Target, acetyl-CoA carboxylase from Lactobacillaceae: MKTAVQHVDVMEERINHYFKPHIRARYQIQIVNDKFDHSFNFFFLYKMGNENTRSIPIRVIKDYDWVYFEKIVRELHRRVNFTLRFTGFTGEIWQSNGKMIPRYM

Starting antibody Fv, numbered sequentially along each chain: VH: EVQLVQSGAEVKKPGASVKVSCKASGYTYRFYGMHWVRQAPGQGLEWIGGIILFDDKTFYRRKFQGRVTMTADTSTSTVYMELSSLRSEDTAVYYCARSYRRPFILGYWGQGTLVTVSS VL: DVQVTQSPSSLSASVGDRVTITCRSSESLQDNDGVIFLSWYLHKPGKAPQLLIYEGSNRASGVPDRFSGSGSGTDFTLTISSLQPEDFATYYCQQYYSYPLTFGQGTKVEIK

Computed backbone of the complex, before any changes:
């Protein structure tokens, strides 16, 4: 079983493969709560100037443990200063403090 | 927490060079840039240039092209700016800044390094 | 080069006042999705600049909600809804739509 750090190492490696710096580039990590498959899906989103946004799958977390998920998000947030976009988390909370998971952070 | 610590103040003669360092505490994320901005006495902020840590690509404001070199040492999380052929109008506080969320948003700033150029 | 020009160059205000600073760009700072490539900074003598607003209206982490940014196209505004003692400083807008990055000339906010 991979640790939170090991998962984020894989995500970072995928991001490295696609990352192209550009003055008007925008980058996000989309995190999807797949309630049907019971997984958390991570995507690297980037838009280069006026081009269409590209979406690259970077990790699927099959262990549907919300404490474990929160550890992964904390590690990711520490490593990247990209906006995190949460999809499918309406009404869900952080296990550590009971606060609502925001749509963006 | 990101902290940027710059090298100390410098006094230089016209025609000399100065090399200012900027060390990031913690992890340096390669997807963003380190930028240099200066403020001369009584003046506003002026962007000098930047270096993108992913591929060491540099971007210099045209007026500094040929006089400025920016380099990075990722093993020490340190970026350097060297400015040559110094003139009295280069007297300024020099700030390093690390990007925030995108490579060109200057979210984290060093404490500044005063460079004084006088005869 | 894209130029940004601030107004006013200086102003005097009292604690509790609403303060408005404008920034005008020589070119549009929006992409085709309407995203704005303009930031606002606070700078006090002897201290590092501090990012306040990015993308025209987004507050940076830890910035109080009395600071807000608005505007579109070429015209942008920083508003301080109720001025506090720590807000007396010089404010800069900065475009990052194209090289070179350019700052406005600054707006000094002084105590009345």
């Amino acid at each position: 079983m991979k640790t939170a750090v090991q998962h984020v190492d894989v995500m970072e490696e995928r991001i490295n493969h696609y990352f192209k710096p550009h003055i008007r580039a925008r980058y996000q990590i989309q995190i999807v709560n797949d309630k049907f498959d019971h997984s958390f899906n991570f995507f690297f989103l980037y838009k280069m100037g006026n081009e269409n946004t590209r979406s690259i799958p970077i990790r699927v977390i099959k262990d549907y443990d919300w404490v474990y998920f929160e550890k992964i998000v904390r590690e990711l947030h520490r490593r990247v200063n990209f906006t995190l976009r949460f999809t499918g988390f309406t009404g869900e909370i952080w296990q550590s403090n009971g606060k609502m998971i925001p749509r963006y952070m | 927490e990101v902290q940027l610590v710059q090298s100390g103040a410098e006094v230089k003669k016209p025609g000399a060079s100065v090399k200012v360092s900027c060390k990031a505490s913690g992890y340096t994320y390669r997807f963003y840039g380190m930028h240099w901005v200066r403020q001369a006495p009584g003046q506003g902020l002026e962007w000098i240039g930047g270096i993108i840590l992913f591929d060491d690509k540099t971007f210099y404001r045209r007026k500094f092209q040929g006089r400025v070199t920016m380099t990075a040492d990722t093993s020490t999380s340190t970026v350097y700016m060297e400015l040559s052929s110094l003139r009295s109008e280069d007297t300024a506080v020099y700030y390093c800044a690390r990007s925030y969320r995108r490579p060109f948003i200057l979210g984290y700033w060093g404490q500044g390094t005063l460079v004084t150029v006088s005869s | 080069d894209v130029q940004v020009t601030q107004s006013p160059s200086s102003l005097s205000a009292s604690v509790g006042d609403r303060v408005t600073i404008t920034c005008r760009s020589s070119e549009s700072l929006q992409d085709n999705d309407g995203v704005i490539f303009l930031s606002w900074y606070l700078h006090k003598p002897g201290k590092a600049p501090q990012l306040l607003i990015y993308e025209g209206s987004n507050r940076a982490s830890g910035v109080p909600d009395r600071f807000s940014g608005s505007g579109s196209g070429t015209d942008f505004t920083l508003t301080i809804s109720s001025l506090q003692p720590e807000d007396f400083a010089t404010y800069y807008c900065q475009q990052y739509y194209s090289y070179p990055l350019t700052f406005g000339q600054g707006t000094k906010v002084e105590i009345k």

All structures and binding effects here are computed predictions that only experiments could confirm.

## Variant 1

How does heavy-chain Y32F/light-chain D33L compare with the starting design?

Prediction: It is a poorer predicted binder. Heavy-chain Phe32 still rests against target Asn81 and Phe82 but lacks the hydroxyl to hydrogen-bond with their backbone. Light-chain Leu33 gives up salt bridges to target Arg26 and Lys47. Either polar loss could be responsible.

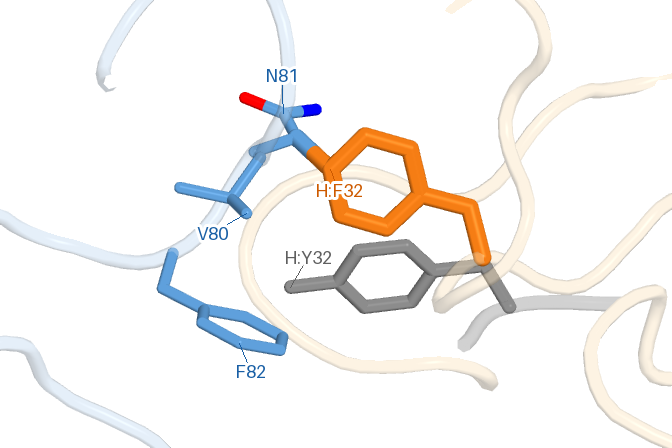
Heavy-chain Y32F beside target Asn81 and Phe82, with the old side chain gray, the new one orange and the target blue. Each close-up shows one of several predicted models, with close polar atoms joined by dashes; some don't hold up in repeat predictions, and the text doesn't count them.

## Variant 2

What does heavy-chain R101L do in CDR-H3?

Prediction: Predicted binding is about the same, so the start remains the running best. A hydrogen bond to target Thr83 gives way to a backbone bond with Asn81 and packing against Phe82, apparently an even trade.

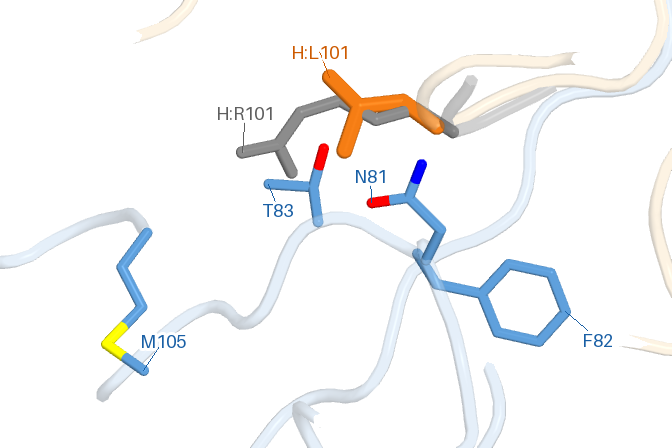
Heavy-chain R101L with target Asn81, Phe82 and Thr83.

## Variant 3

How does heavy-chain R101H/light-chain N32Y fare?

Prediction: The pair makes a poorer predicted binder. Heavy-chain His101 bonds to the target's Asn81 backbone instead of Thr83. Light-chain Tyr32 still touches target Asn50 but loses asparagine's hydrogen bonds to it and to Lys47. The thinner polar network may matter, though neither mutation is tested alone.

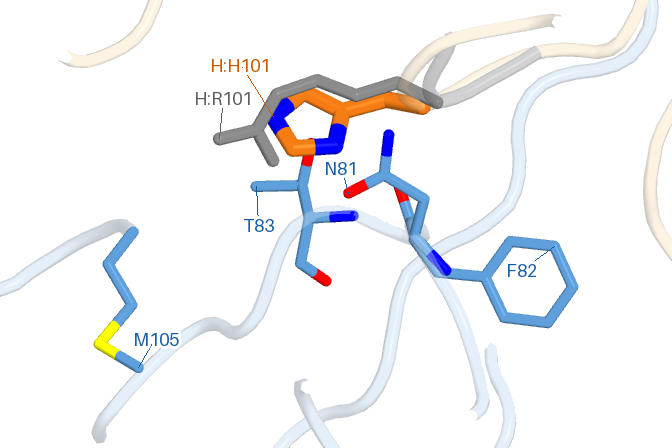
Heavy-chain R101H with target Asn81, Phe82 and Thr83.

## Variant 4

What follows when light-chain D31L removes a charge from CDR-L1?

Prediction: This is a better predicted binder and becomes the running best. Aspartate's salt bridges to target Arg26 and Lys47 disappear, and leucine lies against Gly49 and Asn50. Neighboring light-chain Asn32 also loses two hydrogen bonds. The new packing seems to outweigh these losses, perhaps because light-chain Asp33 already pairs with both positive residues.

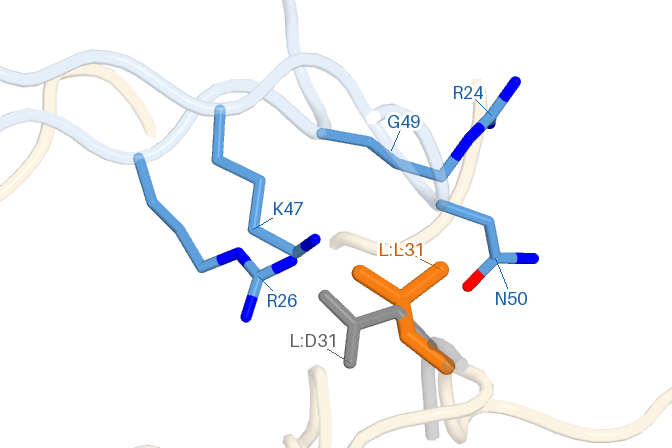
Light-chain D31L with target Arg26, Lys47, Gly49 and Asn50.

## Variant 5

With light-chain Leu31 in place, what does heavy-chain R101T/light-chain N32Y do?

Prediction: The result is a poorer predicted binder. Heavy-chain Arg101 only grazes the target in the running best, as does its replacement. Light-chain Tyr32 keeps the backbone hydrogen bond and packing with target Asn50. These contacts do not explain the decline.

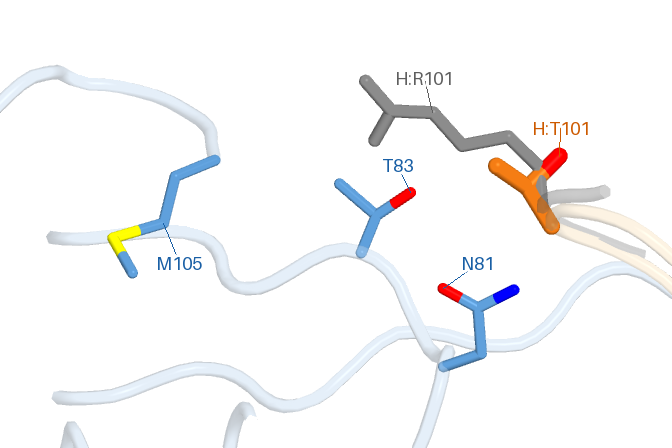
Heavy-chain R101T with target Asn81, Thr83 and Met105.

## Variant 6

What comes of the conservative pair heavy-chain Y29F/S99T?

Prediction: It yields a poorer predicted binder. In the running best, Tyr29 of CDR-H1 hydrogen-bonds to the target's His77 backbone and lies along Arg78, Arg79 and Val80. Phenylalanine holds no lasting contact there. Heavy-chain Thr99 gains a hydrogen bond to target Asn81, which may be too little to compensate.

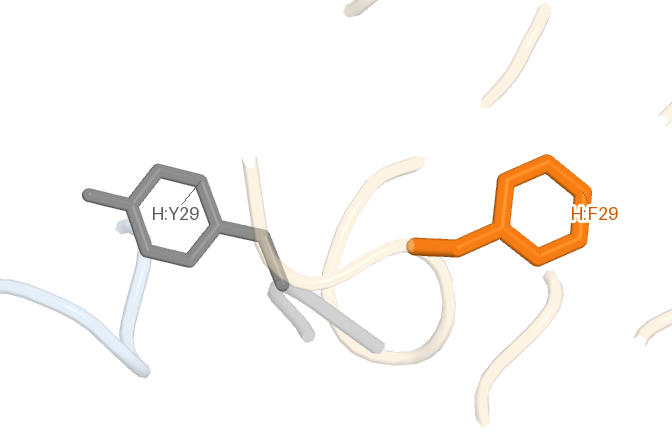
Heavy-chain Y29F, with the old binder overlaid on the new pose and no target residue near enough to draw.

## Variant 7

Does heavy-chain S99L/light-chain Y96V, a mutation in each CDR3, shift the balance?

Prediction: The variant is a comparable predicted binder and is not kept. Heavy-chain Leu99 packs against target Asn81, which serine hardly reaches, while contacts with target Arg78 and His22 lapse elsewhere. Light-chain position 96 only brushes target Ile23 with either side chain.

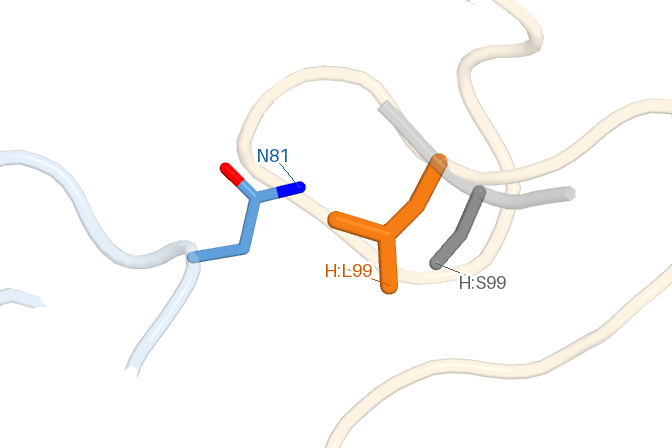
Heavy-chain S99L beside target Asn81.

## Variant 8

What happens when light-chain Y99D puts an acid in CDR-L3?

Prediction: Predicted binding hardly moves, and the running best stands. The short aspartate loses most of the ring's contact with target Ile23. Meanwhile heavy-chain Arg101 gains hydrogen bonds to the backbone of target Asn81 and Met105, possibly offsetting that loss.

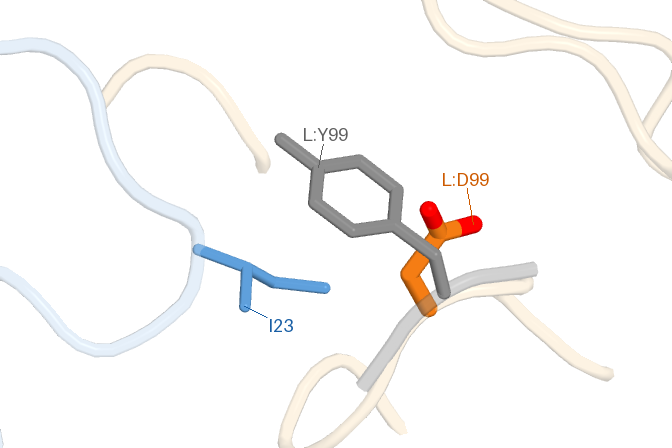
Light-chain Y99D beside target Ile23.

## Variant 9

Heavy-chain Y29F/light-chain F37Y removes one hydroxyl and adds another. What is the net effect?

Prediction: A poorer predicted binder results. Light-chain Tyr37 keeps its ring against target Arg24 and adds a hydrogen bond to that residue's backbone. Heavy-chain Phe29 again lets go of the target's His77 to Val80 stretch, which seems the likelier cause.

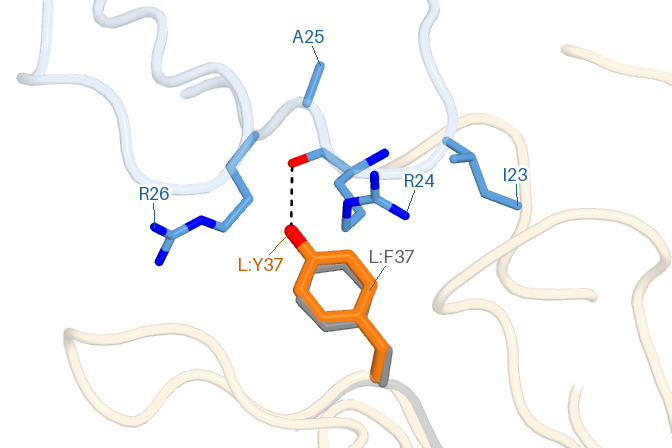
Light-chain F37Y with target Ile23 through Arg26.

## Variant 10

Where does heavy-chain Y29F/light-chain L101I land?

Prediction: It too is a poorer predicted binder. Light-chain position 101 scarcely meets target Ile23 before or after, while heavy-chain Phe29 loses tyrosine's contacts. Three declines sharing Y29F suggest that it is costly in this background, although it always comes with a second mutation.

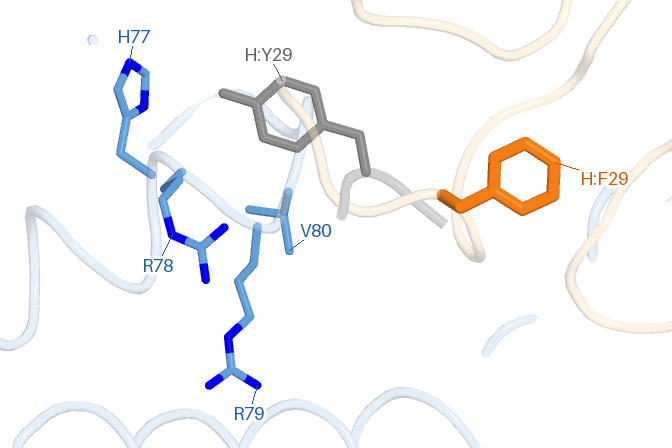
Heavy-chain Y29F with target His77 through Val80.

## Variant 11

What if heavy-chain R30S/F31R moves a positive charge along CDR-H1?

Prediction: This is a similar predicted binder and is set aside. The salt bridge to target Glu12 passes from heavy-chain position 30 to 31. The new arginine also hydrogen-bonds to target Asn16, perhaps making up for the lost hydrophobic contacts with Ile15, Val80 and Phe82.

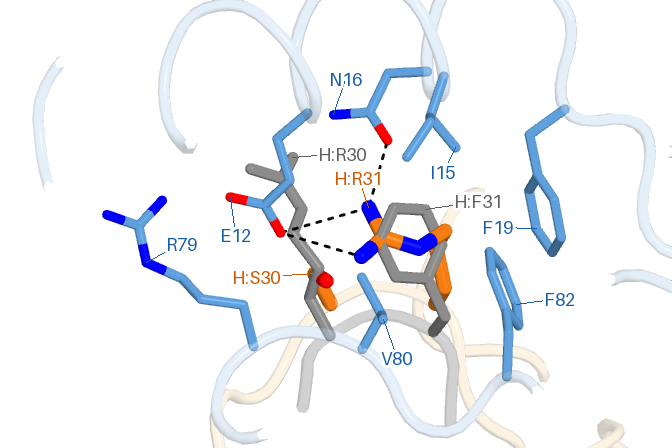
Heavy-chain R30S/F31R with target Glu12, Ile15, Asn16 and Phe19.

## Variant 12

How does the design respond to heavy-chain Y29P?

Prediction: Predicted binding stays roughly level, and tyrosine is retained. Proline touches only target Arg79 and makes no bond to His77. Losing that bond therefore cannot by itself explain the Y29F results. Proline may compensate by restricting the loop's shape.

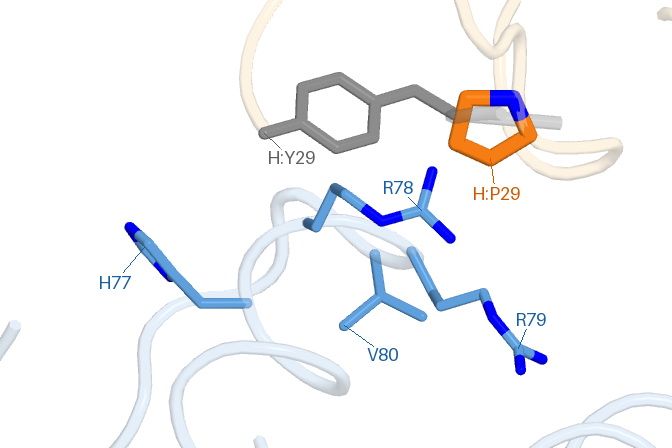
Heavy-chain Y29P with target His77 through Val80.

## Variant 13

What is the effect of heavy-chain R30H/F31W?

Prediction: It is neither a better nor a poorer predicted binder, so it is not adopted. Heavy-chain Trp31 preserves phenylalanine's packing and adds a hydrogen bond to target Asn16. Heavy-chain His30 forfeits the salt bridge to target Glu12, and the two effects may cancel.

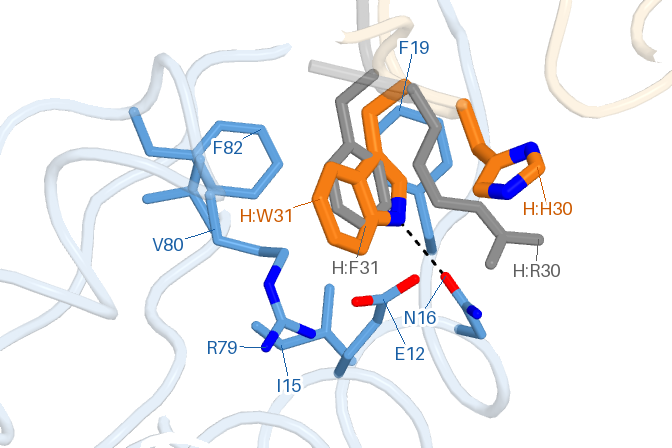
Heavy-chain R30H/F31W with target Glu12, Asn16, Phe19 and Phe82.

## Variant 14

How does heavy-chain P103L/light-chain N32S compare with the running best?

Prediction: It is a better predicted binder, and both mutations carry forward. In CDR-H3, proline only skims target Tyr27, whereas leucine reaches across Phe19, Pro21 and Tyr27. Light-chain Ser32 keeps the backbone bond to target Asn50 and swaps packing for a second hydrogen bond. Covering the hydrophobic patch plausibly helps, but the two contributions cannot be separated.

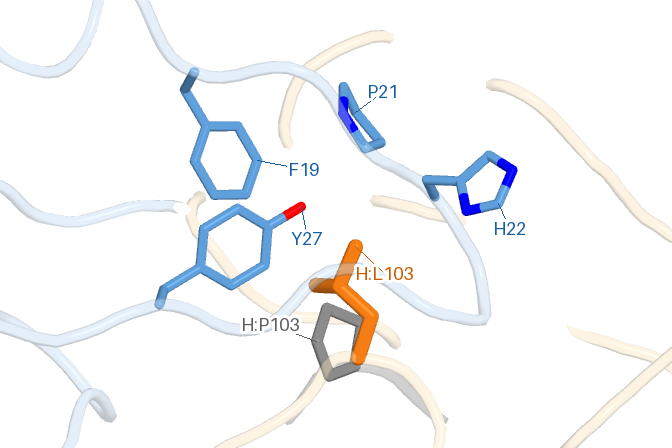
Heavy-chain P103L with target Phe19, Pro21 and Tyr27.

## Variant 15

What does light-chain Y96F change?

Prediction: The variant is an essentially equivalent predicted binder and is left behind. Both rings make only glancing contact with target Ile23, so the hydroxyl appears to contribute little.

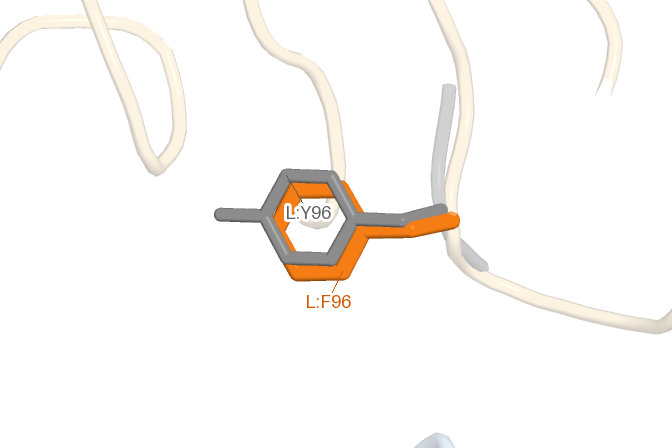
Light-chain Y96F, with no target residue close enough to show.

## Variant 16

What results from heavy-chain R102S/light-chain A60V?

Prediction: Together they give a better predicted binder, the new running best. Heavy-chain Arg102 lies against target Arg26, while serine only brushes Ala25 and Tyr27. Light-chain Asp33 also regains a salt bridge with target Lys47. Removing a positive charge beside this basic surface may ease repulsion. Light-chain position 60, in CDR-L2, has no stable target contact either way, though an indirect effect is possible.

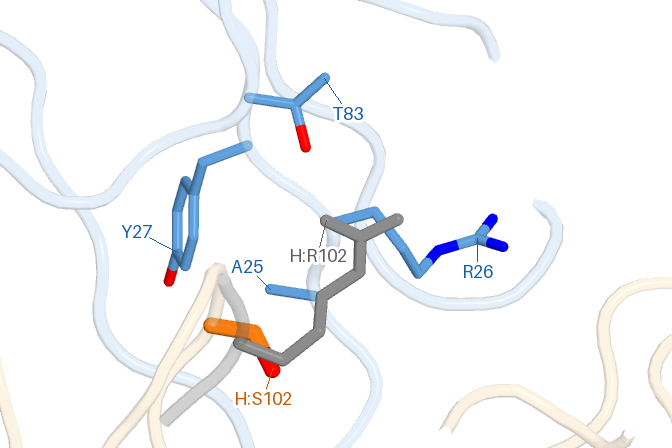
Heavy-chain R102S with target Ala25, Arg26 and Tyr27.

## Variant 17

How does heavy-chain Y29F/light-chain F37Y fare on this running best?

Prediction: Here it is a comparable predicted binder and is not kept. Heavy-chain Tyr29 now touches only target Glu12, whereas phenylalanine nestles among Val8, Glu12, Leu76, Arg79 and Val80. Light-chain Tyr37 again bonds to the target's Arg24 backbone. However, CDR-L1 loses contacts with target Asn50 and Arg26, possibly canceling the gains. The contrast with variant 9 suggests that the surrounding sequence matters.

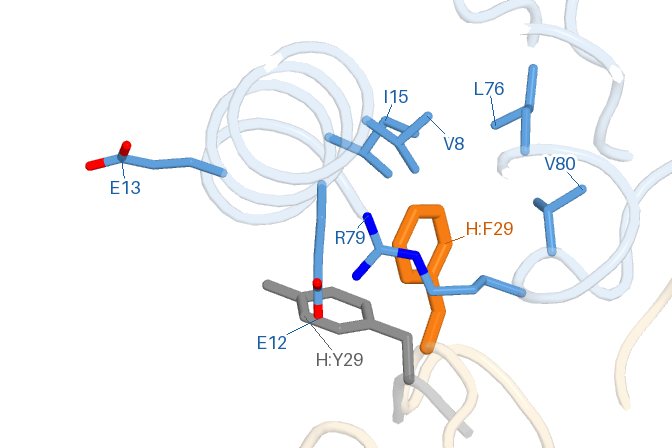
Heavy-chain Y29F with target Val8, Glu12, Leu76, Arg79 and Val80.

## What the predictions favor

The overall best is variant 16, a far better predicted binder than the start. It carries heavy-chain R102S/P103L and light-chain D31L/N32S/A60V, and its interface is modelled with confidence.

Final sequence: VH: EVQLVQSGAEVKKPGASVKVSCKASGYTYRFYGMHWVRQAPGQGLEWIGGIILFDDKTFYRRKFQGRVTMTADTSTSTVYMELSSLRSEDTAVYYCARSYRSLFILGYWGQGTLVTVSS VL: DVQVTQSPSSLSASVGDRVTITCRSSESLQLSDGVIFLSWYLHKPGKAPQLLIYEGSNRVSGVPDRFSGSGSGTDFTLTISSLQPEDFATYYCQQYYSYPLTFGQGTKVEIK

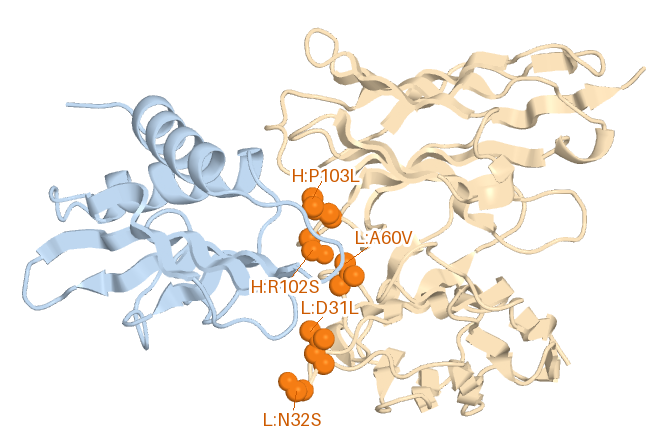
The final complex, with the target pale blue, the binder pale orange and the side chains that differ from the start as orange spheres.

On the heavy chain, the predictions favor hydrophobic side chains around target Phe19 and Pro21, supplied by the binder's Phe31, Ile52, Phe54 and Leu103. Heavy-chain Arg101 adds hydrogen bonds to target Asn81, Thr83 and Met105, although leucine does about as well in the starting design. A small, neutral residue appears to suit heavy-chain position 102.

On the light chain, they favor Leu31 against target Gly49 and Asn50, a small polar residue at position 32, and an acidic Asp33 paired with target Arg26 and Lys47. Aromatic rings at light-chain positions 37 and 97 cover target Arg24.

The cautions come from paired mutations and are therefore tentative. The predictions lean against tyrosine at light-chain position 32, removing the charge at light-chain position 33, and keeping a positive charge beside target Arg26. Phenylalanine at heavy-chain position 29 is disfavored wherever the modelled loop leaves it out of touch with the target.